Shaping an antibody interface against a bacterial short chain dehydrogenase

A binder for this site on a bacterial short chain dehydrogenase has to cover a hydrophobic patch while accommodating the charges around it. The surface is largely helical, with phenylalanine, valine and leucine lying among arginines, glutamates and aspartates, and any charge that loses its water needs a new partner. All structures and binding effects described here are computed predictions rather than measurements.

The target sequence is MTVSSGLAFVPLRVSPTYNATKAAIHMLSESLRLQLDGTSVELVELVPPAVRTDLMPGQRDSEFAMPLDDFVTEVVELIDSQPDATEIRVERVEFLRHAEFRGDYADVVATLNRLDPH

The starting antibody Fv is VH: EVQLVQSGAEVKKPGSSVKVSCKASGGTSSSASVSWVRQAPGQGLEWMGVILPFLGLKDYAQKFQGRVTITADESTSTAYMELSSLRSEDTAVYYCARQPLGRPEQQRVYWGQGTLVTVSS VL: NFMLTQPHSVSESPGKTVTISCTRSSGSIKSNYLQWYQQRPGSAPTTVIYRGSNRPSGVPDRFSGSIDSSSNSASLTISGLKTEDEADYYCQSDDLSELLWVFGGGTKLTVL

Predicted structure:
């Protein structure tokens, strides 16, 4: 199992290295899956949204990040209900993950980067 | 199947405020927008504003700027709209409209049943 | 900052086909952001088309939506018209980057 991010698919201007690293993990996951085709080994990519793992008050990102318990619960349900899935995506990450496929990538990038007020 | 249930009808006096709730149930998306839309008697649909709780973003139509406040409680899947300084022309049915923003095939808009707000002296 | 213009009313006989237009005043009309709603008297709106041409589950396939870029307009087409289709129909477009929804003025469909 590999772990990428919704930020593999939509850039956040304050985290260019994180975006690049997670995009690389996504492409690596797809390439390795092609190499494993026809074997008994399956590669599954976990694609998290922003997940709240810190209970420290006052952090802007933590106010709209997904609670950890909700994330874990949904991931477990997805593993059980979708055993053949190549990516595990909780519903919250779909806004980022499918921006390019929906054809609204530029608008999603613009909207997401409005979250960084000074 | 997503269902939106709004709070009941209200009768208000001019100058007062009203707060309407909209609770989502039935496998709701955590990446959805909620818009508030009103319809005065015999009139068309009028957009009031939107909230995207999962991004912490909201905006209001200019006509309602300063009088409307839209909020959401993600733990209860409930959105709220509060309209202050009510006038008789604010008499309308108020709707919530929820749009999932994830996968394109799932982006149909869901509507609440509507809440009649009557403003009279 | 744009408007959506619809005809005020349309009428047609049962079994026939009707088309309701929705014209955008400025900027390009885009299917990704275009919805059609049906509102029967005394009822809340319901979605009949989303993202330009998609039907929600439970909407009959006699309802279809299309975009014409050359006229900067959308169309809702209802074939095999039934008396139960008599309603008001609204087009709506959103602009995610502006957090903005725009409604057309609505079209009253009468089934004679």
């Amino acid at each position: 199992m590999t772990v990428s991010s919704g930020l593999a698919f939509v850039p956040l201007r304050v985290s260019p290295t994180y975006n690049a690293t997670k995009a690389a993990i996504h492409m690596l996951s797809e390439s390795l899956r092609l190499q494993l085709d026809g074997t008994s080994v399956e590669l599954v990519e976990l694609v998290p949204p922003a997940v709240r793992t810190d209970l420290m008050p006052g952090q802007r990102d933590s106010e709209f990040a997904m609670p950890l318990d909700d994330f874990v619960t949904e991931v477990v349900e997805l593993i059980d209900s979708q055993p053949d899935a190549t990516e595990i995506r909780v519903e919250r990450v779909e806004f980022l993950r499918h921006a390019e496929f929906r054809g609204d990538y530029a608008d999603v990038v613009a909207t997401l980067n409005r979250l960084d007020p000074h | 199947e997503v269902q939106l249930v709004q709070s009941g009808a209200e009768v208000k006096k001019p100058g007062s405020s009203v707060k309407v709730s909209c609770k989502a149930s039935g496998g709701t998306s955590s990446s959805a927008s909620v818009s508030w839309v009103r319809q005065a008697p015999g009139q068309g649909l009028e957009w009031m504003g939107v909230i995207l709780p999962f991004l912490g973003l909201k905006d209001y139509a200019q006509k309602f700027q300063g009088r409307v406040t839209i909020t959401a409680d993600e733990s209860t899947s409930t959105a709220y709209m509060e309209l202050s300084s009510l006038r008789s022309e604010d008499t309308a049915v108020y709707y919530c409209a929820r749009q999932p923003l994830g996968r394109p095939e799932q982006q149909r808009v869901y509507w609440g049943q509507g809440t009649l707000v009557t403003v009279s002296s | 900052n744009f408007m959506l213009t619809q005809p005020h009313s349309v009428s047609e006989s049962p079994g026939k086909t009707v088309t309701i237009s929705c014209t955008r005043s400025s900027g390009s009309i885009k299917s990704n952001y275009l919805q059609w709603y049906q509102q029967r008297p005394g009822s809340a709106p319901t979605t009949v088309i989303y993202r330009g041409s998609n039907r929600p589950s439970g909407v009959p396939d006699r309802f279809s939506g299309s975009i014409d870029s050359s006229s900067n307009s959308a169309s809702l087409t209802i074939s095999g018209l039934k008396t139960e289709d008599e309603a008001d129909y609204y087009c709506q477009s959103d602009d995610l980057s502006e957090l903005l929804w725009v409604f057309g003025g609505g079209t009253k469909l009468t089934v004679l």

Residues are numbered sequentially along each chain, not by an antibody scheme. At the outset, heavy-chain Phe54, Leu55 and Leu101 and light-chain Leu96 gather around target Phe95. The first heavy-chain loop hydrogen-bonds to target Glu91, and both chains engage target Arg102.

If heavy-chain serine 31 is swapped to tryptophan, binding is predicted to fall sharply. The serine hydrogen-bonds through its backbone to target Glu91, whereas the variant cannot be placed reliably on the target. The indole may be too large for so close an approach.

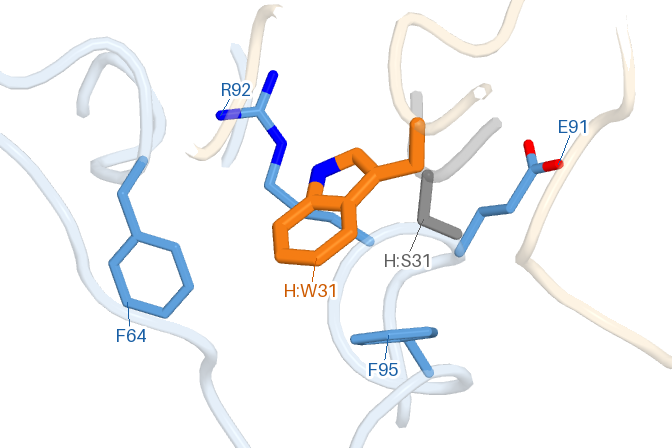
Heavy-chain serine 31 to tryptophan, with the old side chain gray, the new one orange and target Phe64, Glu91, Arg92 and Phe95 blue. In every panel, a dashed line is a polar contact in that particular model; the text follows the consensus of the predictions, so the two can differ.

Introducing light-chain glutamate 98 to glutamine gives no real shift in predicted binding. Both side chains only graze target Arg114, so this charge seems to matter little. Heavy-chain Phe54 and Leu57 gain packing, light-chain Ser97 loses its backbone bond to target Arg114, and the starting design remains the running best.

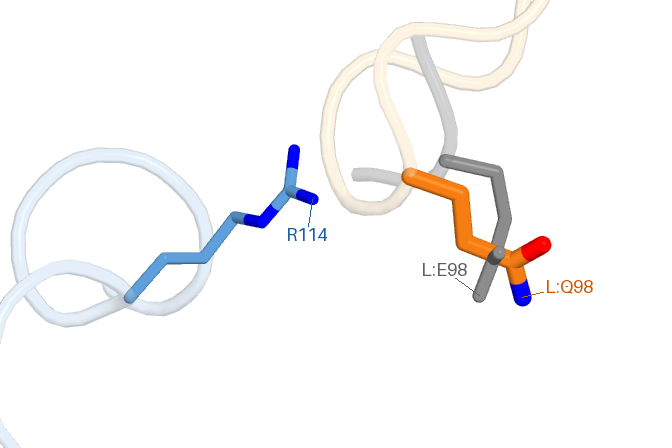
Light-chain glutamate 98 to glutamine, beside target Arg114.

Following the heavy-chain swaps serine 30 to proline, phenylalanine 54 to serine, glycine 56 to lysine and arginine 103 to tyrosine, predicted affinity decreases greatly against the running best. No dependable complex emerges. Removing the ring that meets target Phe95 or the salt bridge to target Glu94 could be responsible, as could constraining the backbone near target Glu91, but these effects cannot be separated.

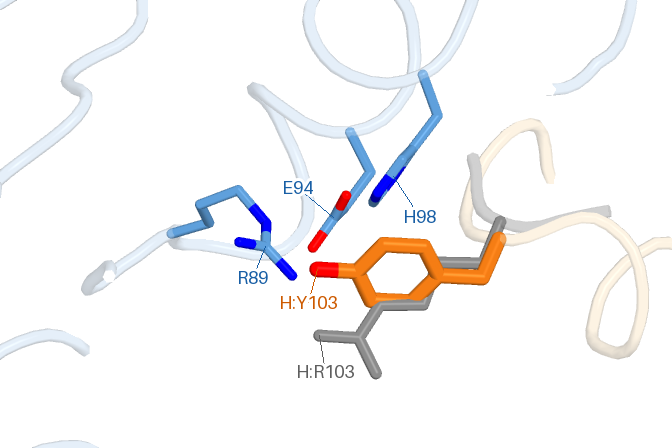
Heavy-chain arginine 103 to tyrosine, overlaid on the earlier design's pose, with target Arg89, Glu94 and His98.

In binding terms, the variant combining heavy-chain serine 30 to histidine, arginine 103 to phenylalanine and glutamine 107 to tryptophan with light-chain serine 97 to asparagine is predicted to be severely impaired. Its placement is uncertain. It again gives up the charge that pairs with target Glu94, and it adds bulk near target Arg92 and Arg102, though no single swap can be blamed.

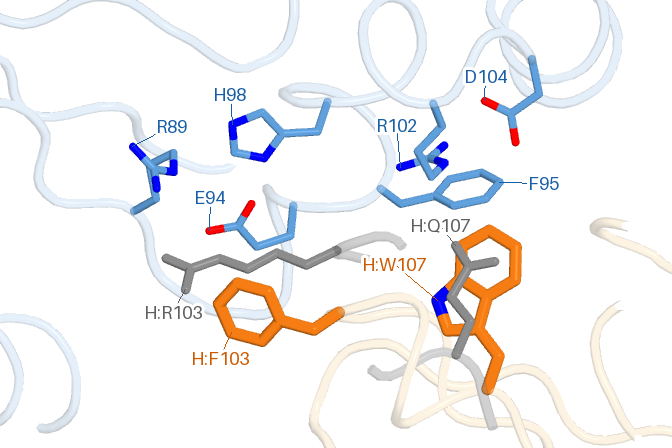
Heavy-chain arginine 103 to phenylalanine and glutamine 107 to tryptophan, with target Arg89, Glu94, His98 and Arg102.

After the heavy-chain swaps serine 30 to lysine, serine 31 to methionine, phenylalanine 54 to methionine and glycine 102 to serine, the modelled interface is plausibly far less stable. No convincing bound arrangement remains. The original serines and glycine bring their backbones up to target Glu91 and Arg102, so crowding is one possible cause, and losing the aromatic partner of target Phe95 is another.

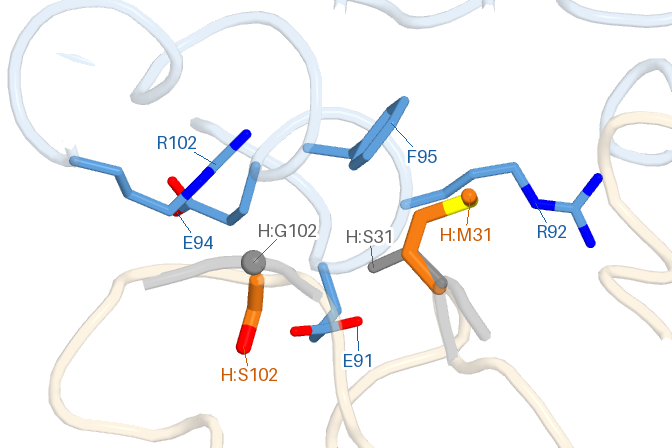
Heavy-chain serine 31 to methionine and glycine 102 to serine, overlaid on the earlier design's pose, with target Glu91, Phe95 and Arg102.

If heavy-chain valine 109 is swapped to threonine, binding is predicted to rise. Neither residue touches the target consistently, so the effect is probably indirect, perhaps a resettling of the third heavy-chain loop. Heavy-chain Pro104 and Gln107 gain packing against target His98 and Arg102, respectively, and light-chain Tyr33 meets target Asp104, although contacts with target Leu115 and Thr111 are lost. This variant becomes the running best.

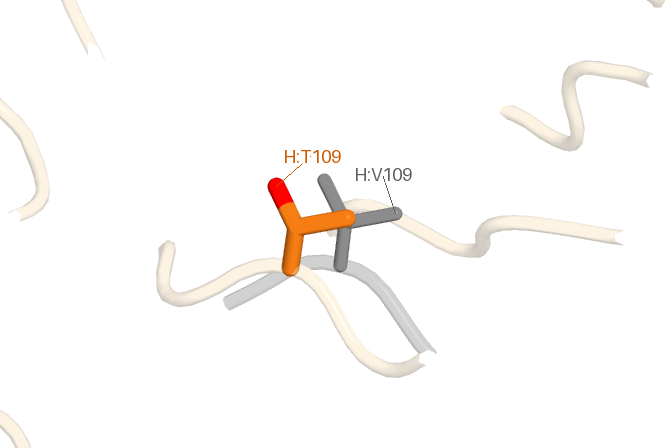
Heavy-chain valine 109 to threonine, with no target residue near enough to be drawn.

Introducing heavy-chain glycine 102 to glutamate brings a steep decline in predicted binding. The glycine backbone hydrogen-bonds to target Arg102, while the variant finds no well-defined position. This lone swap suggests that the loop needs glycine's compactness or flexibility, and a carboxylate near target Glu91 and Glu94 may add repulsion.

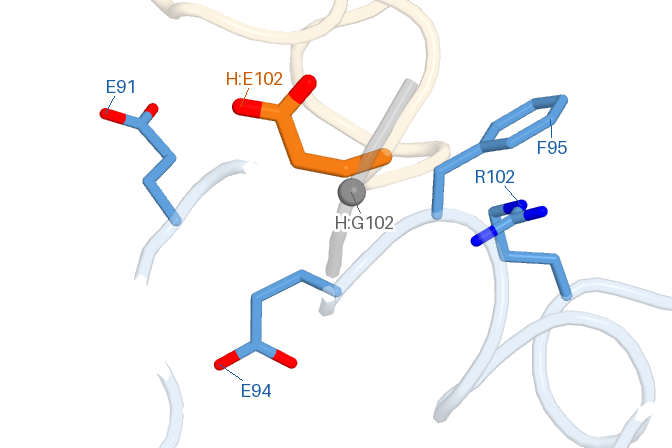
Heavy-chain glycine 102 to glutamate, with target Glu91, Glu94, Phe95 and Arg102.

Computed affinity following heavy-chain glycine 56 to phenylalanine decreases relative to the running best. Where glycine only brushes target Phe64, the ring rests against both Glu63 and Phe64. However, heavy-chain Ser30 loses its hydrogen bond to target Glu91 and heavy-chain Pro104 leaves target His98, suggesting that packing at the rim disturbs the central contacts.

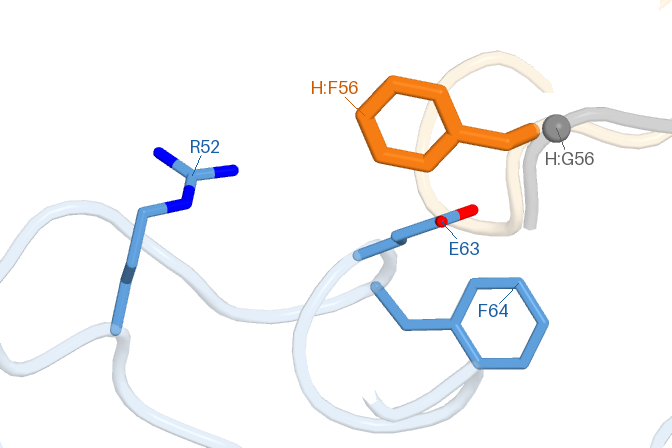
Heavy-chain glycine 56 to phenylalanine, with target Arg52, Glu63 and Phe64.

For binding, the variant carrying heavy-chain leucine 101 to tryptophan, glycine 102 to tyrosine and glutamine 107 to valine with light-chain aspartate 94 to tyrosine is expected to be greatly impaired. The original heavy-chain residues all engage target Arg102, and the variant has no trustworthy bound structure. Its failure fits the earlier replacements of Gly102, although the other swaps may contribute.

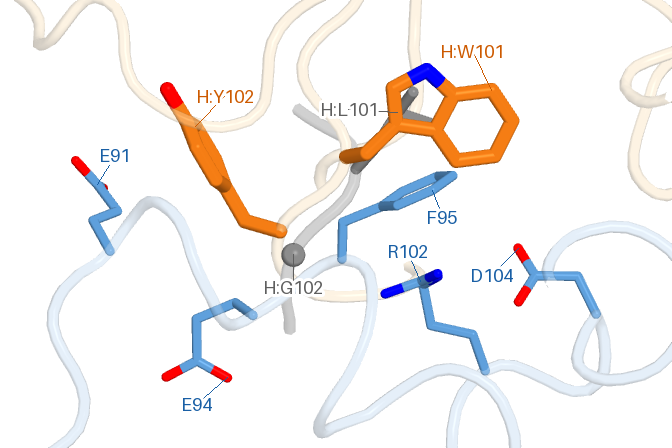
Heavy-chain glycine 102 to tyrosine and leucine 101 to tryptophan, with target Glu94, Phe95, Arg102 and Asp104.

The modelled interface after heavy-chain glycine 56 to arginine is plausibly about as stable as before. Arginine reaches beyond glycine's glancing contact to lie against target Glu63 and hydrogen-bond to its backbone. Its proximity to positively charged target Arg52, and the loss of the bond between heavy-chain Ser30 and target Glu91, may cancel that gain. Glycine is retained.

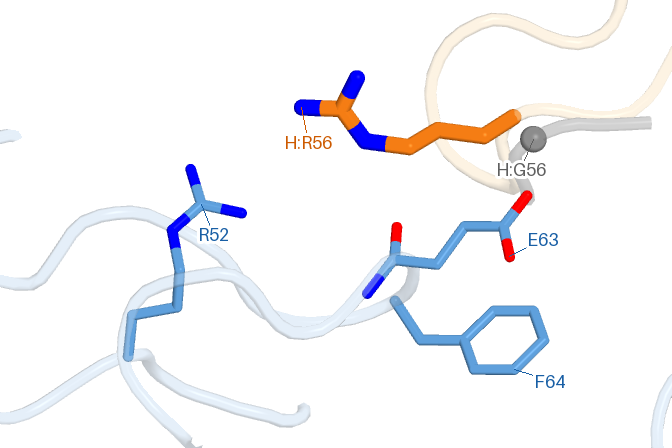
Heavy-chain glycine 56 to arginine, with target Arg52, Glu63 and Phe64.

If light-chain serine 97 is swapped to tyrosine, binding is expected to go up. In the running best, serine sits against target Asp107. Tyrosine instead spreads over target Ala110, Thr111 and Arg114, and its backbone hydrogen-bonds to Arg114. The broad ring probably covers this helical surface well enough to outweigh a lost bond between heavy-chain Ser30 and target Glu91. The swap is carried forward.

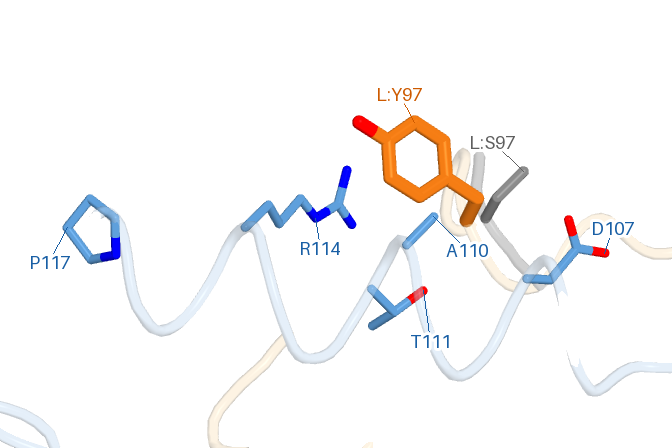
Light-chain serine 97 to tyrosine, with target Asp107, Ala110, Thr111 and Arg114.

Introducing heavy-chain arginine 103 to histidine together with light-chain tyrosine 33 to phenylalanine, tyrosine 97 to asparagine and leucine 99 to phenylalanine produces a large decline in predicted binding. Histidine still meets target His98 but forms no salt bridge to Glu94. In the light chain, Phe33 lacks the hydroxyl for bonding to target Asp107, and Asn97 surrenders the tyrosine's packing. Light-chain Phe99 newly reaches target Phe95, but neighbouring Leu96 withdraws from target Phe95 and Val108. Any of these losses could contribute.

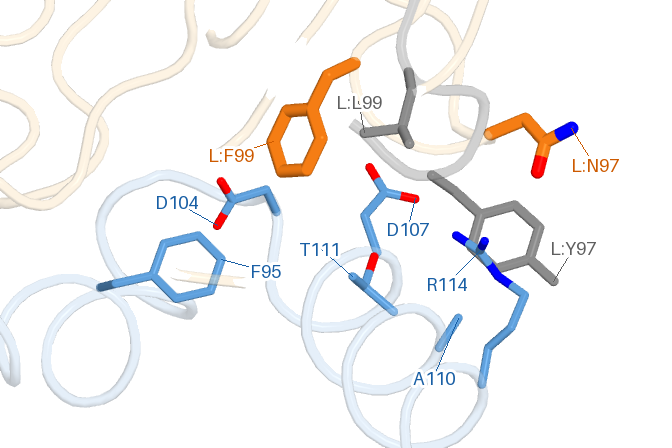
Light-chain tyrosine 97 to asparagine and leucine 99 to phenylalanine, with target Phe95, Asp107, Ala110, Thr111 and Arg114.

Following heavy-chain threonine 28 to isoleucine and leucine 101 to phenylalanine, with light-chain asparagine 32 to proline and aspartate 94 to leucine, predicted affinity increases over the running best. Heavy-chain Phe101 preserves the packing against target Phe95 and the backbone bond to target Arg102, now offering an aromatic surface. Light-chain Pro32 trades hydrogen bonds to the backbone of target Arg102 and Gly103 for packing there. Heavy-chain Ile28 scarcely reaches target Glu91, and light-chain position 94 still makes no lasting contact. Heavy-chain Ser30 and Ser31 also gain contacts with target Arg92 and Glu91. The swaps are kept together, and the credit belongs to the set.

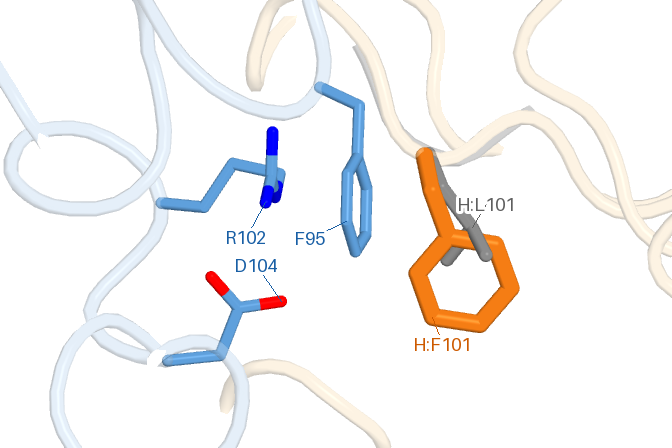
Heavy-chain leucine 101 to phenylalanine, with target Phe95, Arg102 and Asp104.

In predicted binding, the heavy-chain arginine 103 to glutamate variant is impaired. Arginine pairs with target Glu94 while lying near the like charge of target Arg89, and glutamate reverses both relationships. Since Glu94 is evidently left facing another acid, the result suggests that it is the more useful partner, although lost packing by heavy-chain Ser30 and Pro104 may also matter.

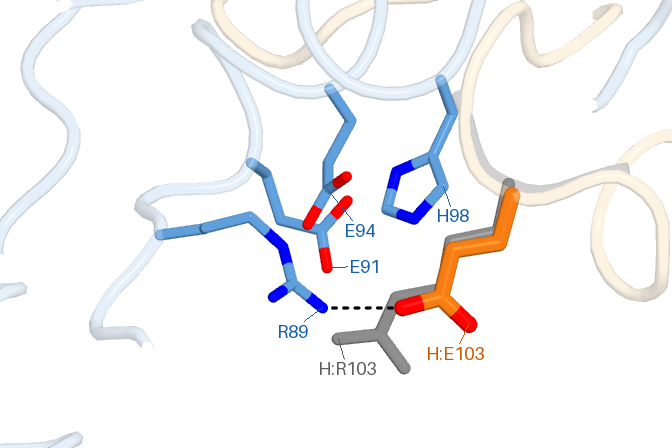
Heavy-chain arginine 103 to glutamate, with target Arg89, Glu91, Glu94 and His98.

After heavy-chain serine 30 to asparagine, the computed interface is plausibly about as stable as before. Serine touches target Arg92 and bonds to its backbone, whereas asparagine leans on target Glu91. Heavy-chain Ser31 gains contact with target Phe95 as heavy-chain Leu57 leaves target Leu115. The exchanges appear to balance, and serine stays.

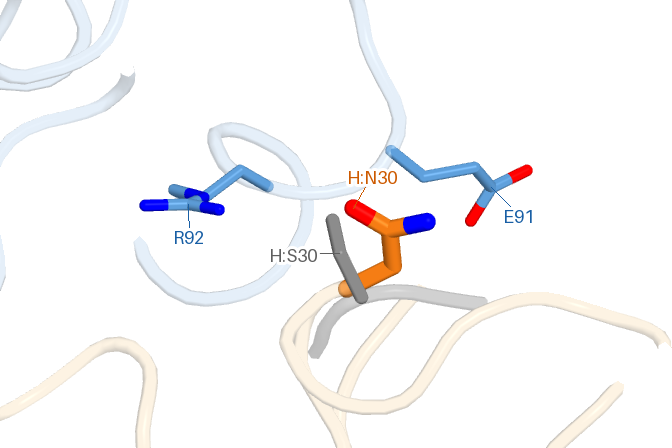
Heavy-chain serine 30 to asparagine, with target Glu91 and Arg92.

If heavy-chain leucine 55 is swapped to isoleucine, binding is predicted to stay essentially flat. Both touch target Phe95, while the neighbouring contact moves from target Leu115 to Leu112. One hydrophobic fit seems to substitute for another, and the running best is unchanged.

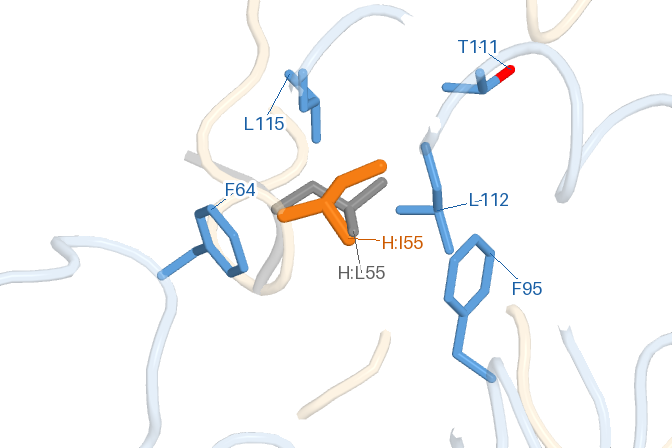
Heavy-chain leucine 55 to isoleucine, with target Phe95, Leu112 and Leu115.

The best design overall carries heavy-chain Ile28, Phe101 and Thr109 with light-chain Pro32, Leu94 and Tyr97. It is predicted to bind far better than the starting antibody, and its interface is modelled with confidence.

Its sequence is VH: EVQLVQSGAEVKKPGSSVKVSCKASGGISSSASVSWVRQAPGQGLEWMGVILPFLGLKDYAQKFQGRVTITADESTSTAYMELSSLRSEDTAVYYCARQPFGRPEQQRTYWGQGTLVTVSS VL: NFMLTQPHSVSESPGKTVTISCTRSSGSIKSPYLQWYQQRPGSAPTTVIYRGSNRPSGVPDRFSGSIDSSSNSASLTISGLKTEDEADYYCQSLDLYELLWVFGGGTKLTVL

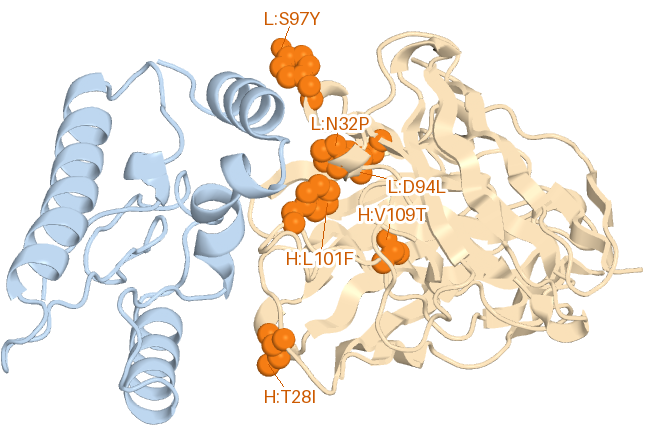
The whole final complex, with the target pale blue, the binder pale orange and side chains that differ from the start as orange spheres.

The predictions favor a hydrophobic enclosure for target Phe95, supplied by heavy-chain Phe54, leucine or isoleucine at 55, and Phe101, with light-chain Tyr97 extending the packing to target Ala110 and Arg114. Around it, they favor heavy-chain Arg103 paired with target Glu94 and heavy-chain Gly102 bonding to target Arg102, and the best design keeps light-chain Tyr33 bonded to target Asp107. Heavy-chain position 30 accepts serine or asparagine, and threonine at 109 appears to help indirectly. They disfavor bulk at heavy-chain 31, replacement of heavy-chain Gly102 and loss of the positive charge at heavy-chain 103, while extra rim contacts from heavy-chain 56 bring no predicted benefit.